# Mutating a nanobody against a YbaB/EbfC family protein

Our target was the YbaB/EbfC family DNA-binding protein from Nocardia camponoti.

Target sequence: MSAGEWRPDASEEARIEQVNAQMDAIRGSAFAADGSLSIETDLTGRITSLWIAEWAMDQHGPGALARLLRERHSAALRDARQTAENTFEGVRGV

Starting nanobody, numbered sequentially along the chain: QVQLQESGGGLVQPGGSLRLSCAASGTNSNIEAAGWYRQAPGKERELVASIFRGDKTYYAESVEGRFTISRDNVKNTLYLQMNSLKPEDTAMYYCRDYVRDSWGQGTQVTVSS

A model of the two together, with the target as the first chain:
């Protein structure tokens, strides 16, 4: 048995870095069904992309648009989490 | 001003494939954010697929894995590749340009044995 301290070897460090990169690259998306907005998040919920049509304010008004954006942000985050779950479950070979 | 014209619809057997095209014409006819909608008789128009800037795509759950939206901004054309068609896909299909809030006139897709 090796000495009292554990250290990852270079192969384990590369695997850890690859998993971290895979997690950092995961994105979730959602959009309004009427085409008025699109939103993308990472696994932490940080908005990584947002597009809002110029007509969206006229059609929804500020209150409804804000509520739609909040709801679609939550949907994008759920999509990101589902993608993470699918990505790592698929690695197990089933 | 942009004008949208759908084509490629028709009668197809279940399991078959069709490719819809939506040609955009007029001044500033680039397709940046757009989608396909469908309306079956007696039902409300529903979203089928969208494509946004950066080629980010979304699909209705009922068509995911079977349909693919794409665009060609050299030809100013939006596409919908429809595979493994089912009778419930029967509808009038419309394209919509989200930037200009414009609709095409529609093309009929009928899936019947």
């Amino acid at each position: 048995m090796s000495a009292g301290e554990w250290r990852p070897d270079a192969s384990e460090e590369a695997r850890i870095e690859q998993v971290n990169a895979q997690m950092d690259a995961i994105r979730g998306s959602a959009f309004a069904a009427d085409g008025s907005l699109s939103i993308e998040t990472d696994l932490t919920g940080r908005i990584t992309s947002l597009w809002i049509a110029e007509w969206a304010m006229d059609q929804h008004g500020p209150g409804a648009l804000a509520r739609l954006l909040r709801e679609r942000h939550s949907a994008a985050l759920r999509d990101a989490r589902q993608t993470a779950e699918n990505t790592f479950e698929g690695v197990r070979g089933v | 001003q942009v004008q949208l014209q759908e084509s490629g619809g028709g009668l197809v057997q279940p399991g078959g494939s069709l490719r819809l095209s939506c040609a955009a014409s007029g001044t500033n006819s680039n397709i940046e954010a757009a989608g396909w909608y469908r309306q079956a008789p007696g039902k409300e128009r529903e979203l089928v697929a969208s494509i946004f800037r950066g080629d980010k795509t979304y699909y209705a759950e009922s068509v995911e894995g079977r349909f693919t939206i794409s665009r060609d901004n050299v030809k100013n054309t939006l596409y919908l590749q429809m595979n493994s068609l089912k009778p419930e896909d029967t509808a009038m299909y419309y394209c919509r340009d989200y930037v200009r809030d414009s609709w095409g006139q529609g093309t009929q897709v009928t899936v019947s044995s």

Every structure here, and every verdict on binding, came from computation rather than measurement.

## 1. R96K

Against the target, R96K made for a better predicted binder, and it became the baseline. In the binder's CDR3 loop, Arg96 had hydrogen-bonded to the backbone of target Asp34 and rested against target Trp55. Lysine kept only the hydrogen bond, so the contacts alone didn't explain the gain.

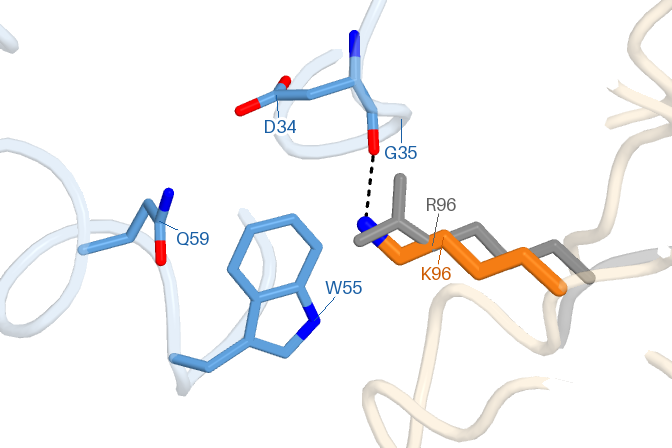
R96K beside target Asp34, Gly35, Trp55 and Gln59, with the old side chain gray, the new one orange and target residues blue. Throughout, dashed lines are the polar contacts of just the one model drawn; the text counts only contacts that most of the models share.

## 2. K96P

So, the K96P mutant versus the baseline: the mutant was predicted to bind far more weakly, and no reliable complex emerged. Proline has no donor to replace lysine's bond to target Asp34, and it may also have distorted the base of CDR3.

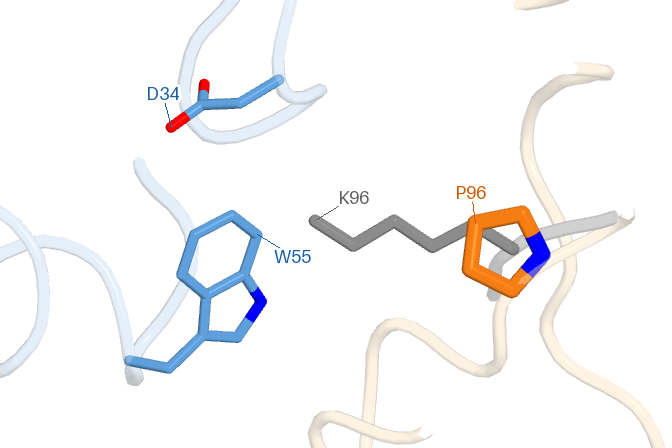
K96P laid onto the baseline pose, near target Asp34 and Trp55.

## 3. Y58W

With Y58W, the binder was predicted to hold the target less tightly. In CDR2, Tyr58 had leaned on target Phe31, whereas tryptophan met target Ala33. The hydrogen bond to that alanine's backbone passed from binder Tyr37 to Ser50. Binder Phe52 traded target Ser38 and Trp51 for Gly35, and binder Tyr98 picked up target Asp34. The larger ring apparently unsettled its neighbors.

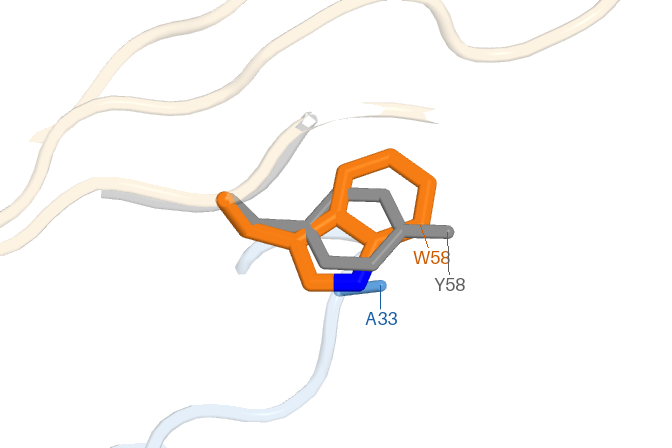
Y58W and target Ala33, with the old binder laid onto the new pose.

## 4. D101F

Taken on its own, D101F was predicted to disfavor binding. Asp101 in CDR3 had touched target Trp55, but the mutant docked differently, its phenylalanine against target Arg15. Offering a ring to a tryptophan did not guarantee stacking.

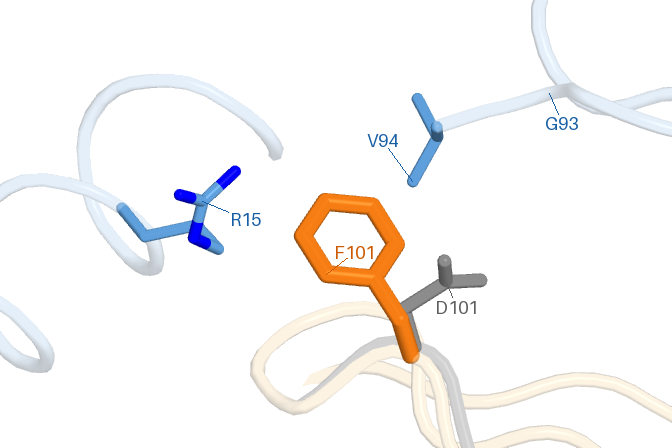
D101F near target Arg15, Gly93 and Val94, with the old binder laid onto the new pose.

## 5. Y98I

The Y98I mutation sharply reduced predicted affinity. Tyr98 in CDR3 had nestled against target Gly35 and Trp51 while its backbone hydrogen-bonded to target Trp55. With isoleucine, the binder's placement became uncertain, suggesting that a branched side chain could not stand in for the flat ring.

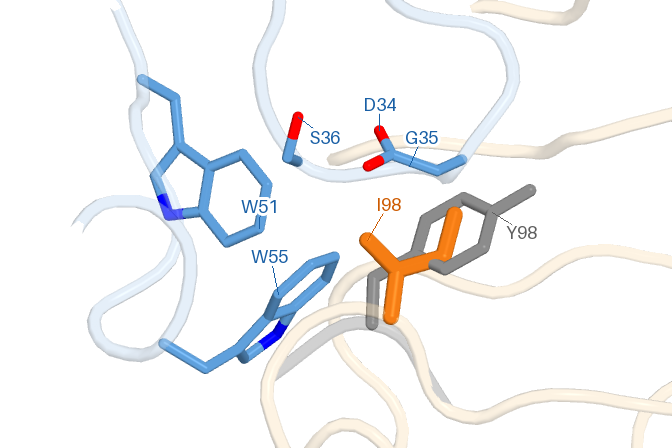
Y98I laid onto the baseline pose, near target Gly35, Trp51 and Trp55.

## 6. Y58K

What happened to predicted binding with Y58K was that it went down. Lysine still touched target Phe31, as tyrosine had, so no lost contact accounted for the drop. Perhaps a positive charge was unwelcome here.

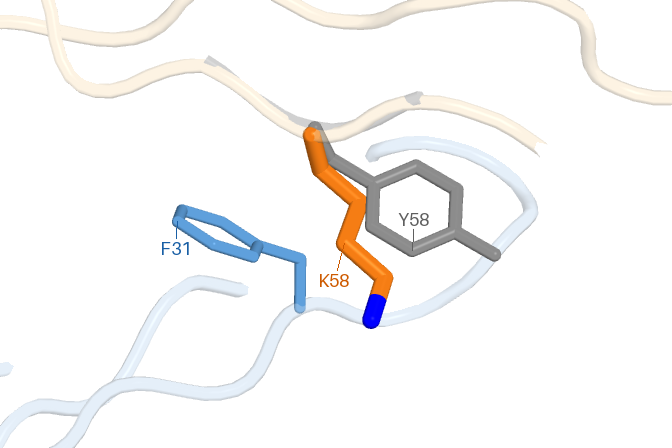
Y58K beside target Phe31.

## 7. K96D

Against the target, K96D made for a far worse binder in the prediction, with no dependable docking. Aspartate is short and negatively charged, and it probably could neither reach the backbone of target Asp34 nor donate a hydrogen bond as lysine had.

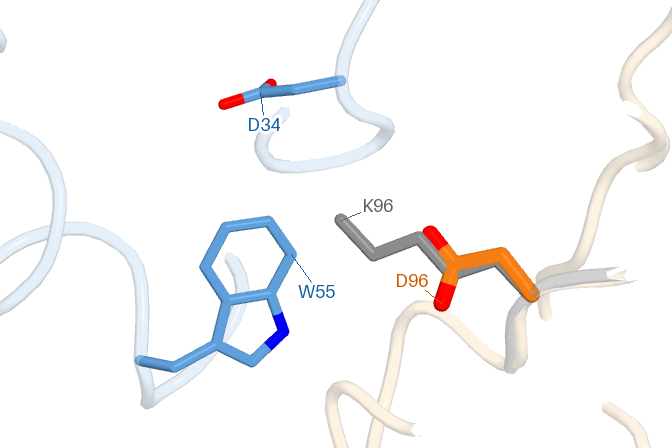
K96D laid onto the baseline pose, near target Asp34 and Trp55.

## 8. Y58F

So, Y58F versus the baseline: the two were predicted to bind about equally. Phenylalanine stayed against target Phe31 and also reached target Ser29. The tyrosine hydroxyl therefore seemed dispensable, though the baseline kept Tyr58.

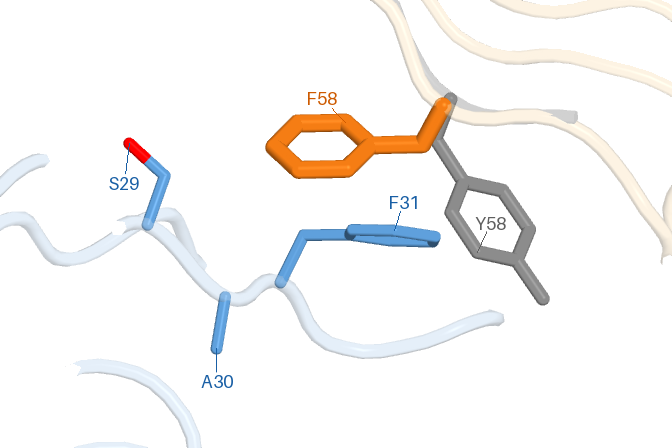
Y58F beside target Ser29, Ala30 and Phe31.

## 9. K56S

With K56S, the modelled binder held the target about as tightly as before. Lys56 in CDR2 had formed a salt bridge with target Glu40, while serine touched target Phe31 instead. Salt bridges exposed to water often contribute little, which may have been the case here. Lys56 stayed.

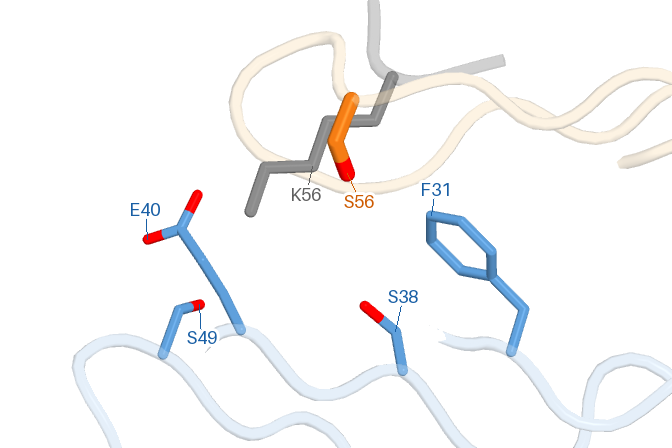
K56S among target Phe31, Ser38, Glu40 and Ser49.

## 10. F52L

Taken on its own, F52L strongly disfavored computed binding. Phe52 in CDR2 had lain against target Phe31, Ser38 and Trp51, and the leucine mutant found no convincing placement. Leucine is hydrophobic too, so this patch probably needed the breadth of an aromatic ring.

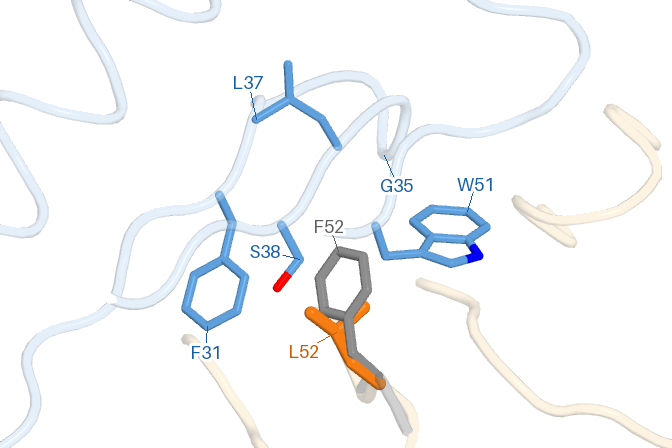
F52L laid onto the baseline pose, near target Phe31, Ser38 and Trp51.

## 11. A33N

The A33N mutation enhanced predicted affinity and joined Lys96 in the baseline. In the binder's CDR1, both alanine and asparagine sat against target Trp51. No new partner appeared, but the somewhat larger amide may have fitted the tryptophan more snugly.

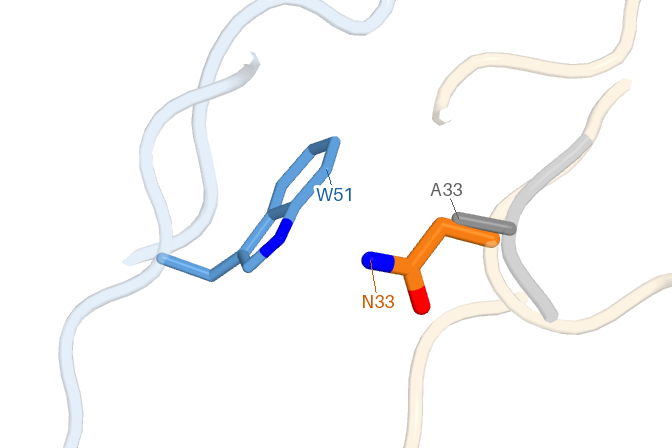
Binder A33N beside target Trp51.

## 12. N33Y

What happened with N33Y was that predicted binding fell steeply. Tyrosine touched target Trp51 just as asparagine had, so the contacts gave no explanation. Possibly this spot had room for an amide but not for a bulky ring.

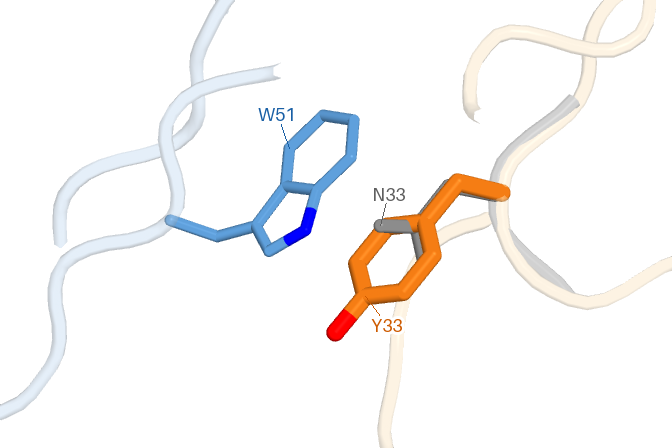
Binder N33Y beside target Trp51.

## 13. K96R

Against the target, K96R made for a much worse predicted binder. The restored arginine lay against target Trp55 but lacked lysine's hydrogen bond to target Asp34. Arginine had made that bond in the starting design, so its fit may have depended on binder residue 33. Lysine came out ahead in both settings.

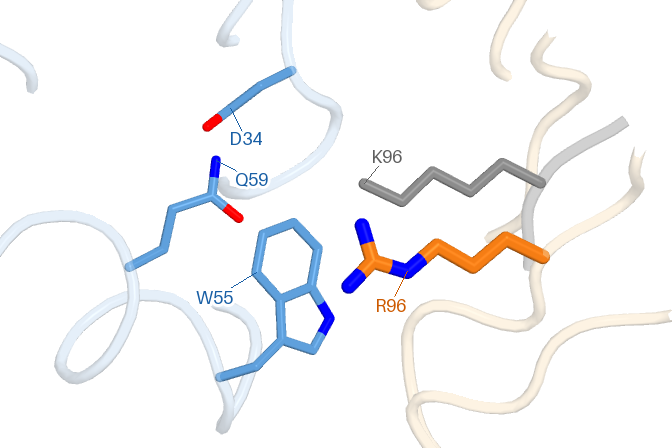
K96R near target Asp34, Trp55 and Gln59.

## 14. F52S

So, F52S versus the baseline: the mutant's computed binding was far weaker, and its position on the target was unresolved. A small, polar serine presumably could not cover target Phe31 and Trp51 as phenylalanine had. Like leucine, it pointed to a need for the ring.

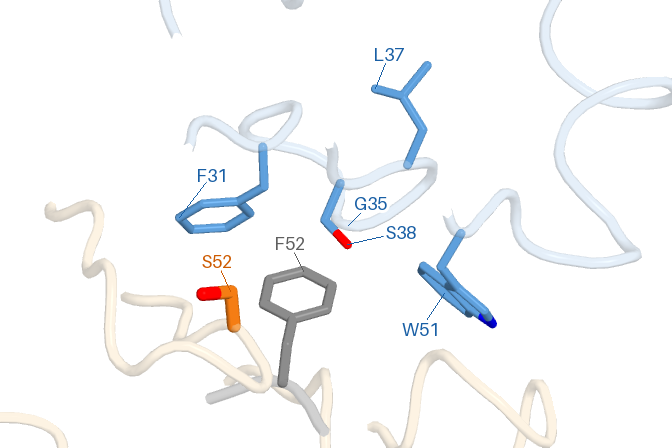
F52S near target Phe31, Ser38 and Trp51.

## 15. D101E

With D101E, the binder was expected to bind about as tightly. Glutamate kept both the negative charge and the contact with target Trp55, and its extra length seemed to matter little. Asp101 remained in the baseline.

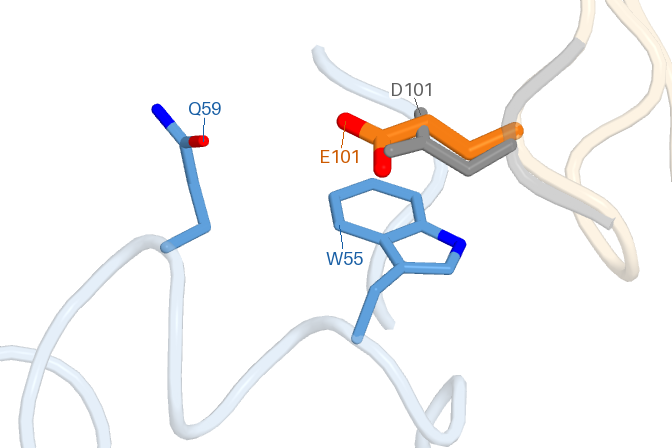
D101E beside target Trp55 and Gln59.

## 16. F52Y

Taken on its own, F52Y was predicted to favor binding, and it entered the baseline alongside Asn33 and Lys96. Tyrosine preserved the ring and its contacts with target Phe31, Ser38 and Trp51. Its hydroxyl may have suited the polar edge of that patch, although no new hydrogen bond appeared to explain the gain.

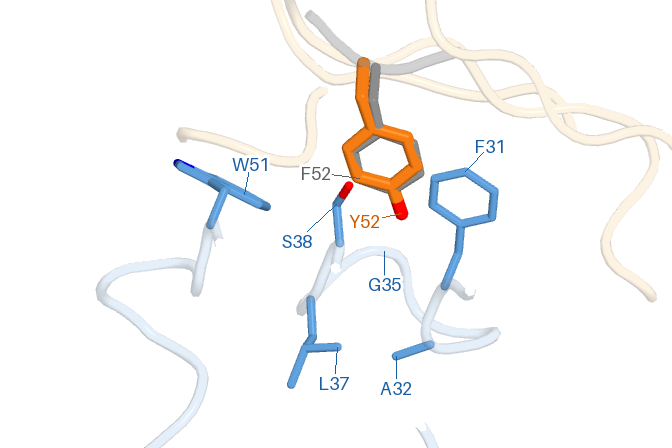
F52Y among target Phe31, Ser38 and Trp51.

## 17. Y98P

The Y98P mutation greatly reduced computed affinity and left no trustworthy complex. Proline removed the aromatic ring that had met target Gly35 and Trp51. Being rigid and lacking a backbone NH, it may also have broken the main-chain hydrogen bond to target Trp55.

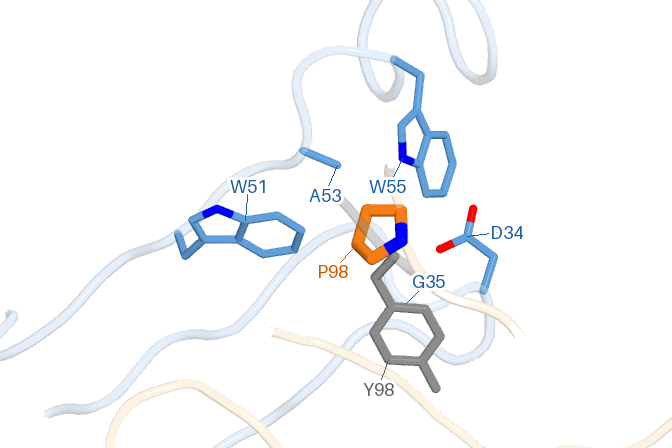
Y98P laid onto the baseline pose, near target Gly35, Trp51 and Trp55.

## 18. E32K

What happened to modelled binding with E32K was that it dropped. Neither residue at this CDR1 position made a lasting contact with the target. The charge reversal might have acted indirectly, through loop shape or longer-range electrostatics.

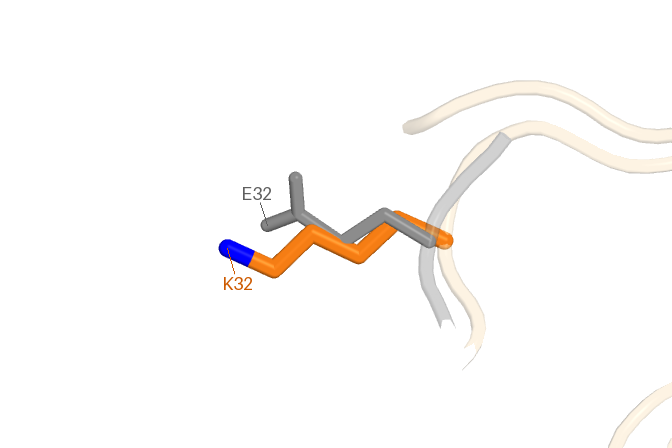
E32K, with no target residue close enough to be drawn.

## 19. Y58D

Against the target, Y58D made for an essentially unchanged binder in the prediction, and Tyr58 stayed. Aspartate still touched target Phe31, so this position apparently did not need a ring. That aspartate was tolerated where lysine was not hinted at a charge effect.

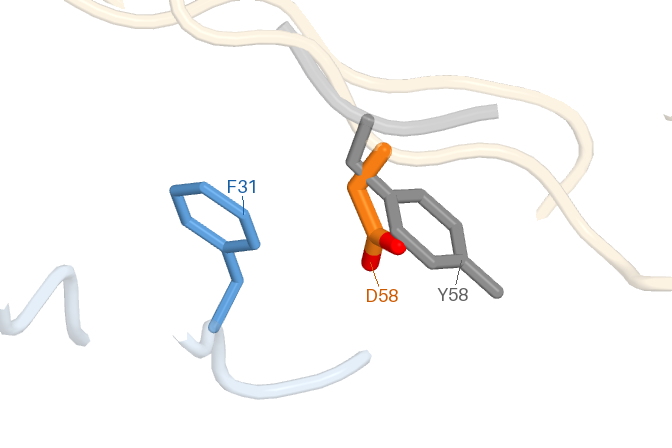
Y58D beside target Phe31.

## The final design and what the target wanted

The best design carried R96K+A33N+F52Y. It was predicted to bind far better than the start, and its interface was modelled with confidence.

Final sequence: QVQLQESGGGLVQPGGSLRLSCAASGTNSNIENAGWYRQAPGKERELVASIYRGDKTYYAESVEGRFTISRDNVKNTLYLQMNSLKPEDTAMYYCKDYVRDSWGQGTQVTVSS

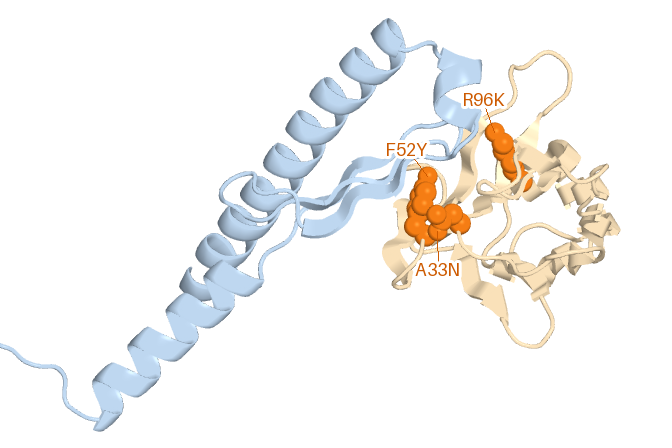
The whole final complex, with the target pale blue, the binder pale orange and the side chains that differ from the start as orange spheres.

So what did the predictions favor? Above all, they favored aromatic rings at binder positions 52 and 98, covering the target's surface around Phe31, Gly35 and Trp51. Tyrosine was the best residue tried at both. They also preferred a modestly sized asparagine at binder position 33, against target Trp51, and a lysine at 96 that bonded to the backbone of target Asp34 and, in the final complex, touched target Trp55.

Other binder positions were more forgiving. Position 58 accepted tyrosine, phenylalanine or aspartate, 101 took either acidic residue, and 56 could give up its salt bridge. Framework Tyr37 and Leu47 contacted target Ala33 but were never varied.

In the binder, the predictions argued most strongly against losing the ring at 52 or 98, replacing Lys96 with proline, aspartate or arginine, and putting a bulky tyrosine at 33. They also disfavored tryptophan or lysine at 58, phenylalanine at 101 and lysine at 32.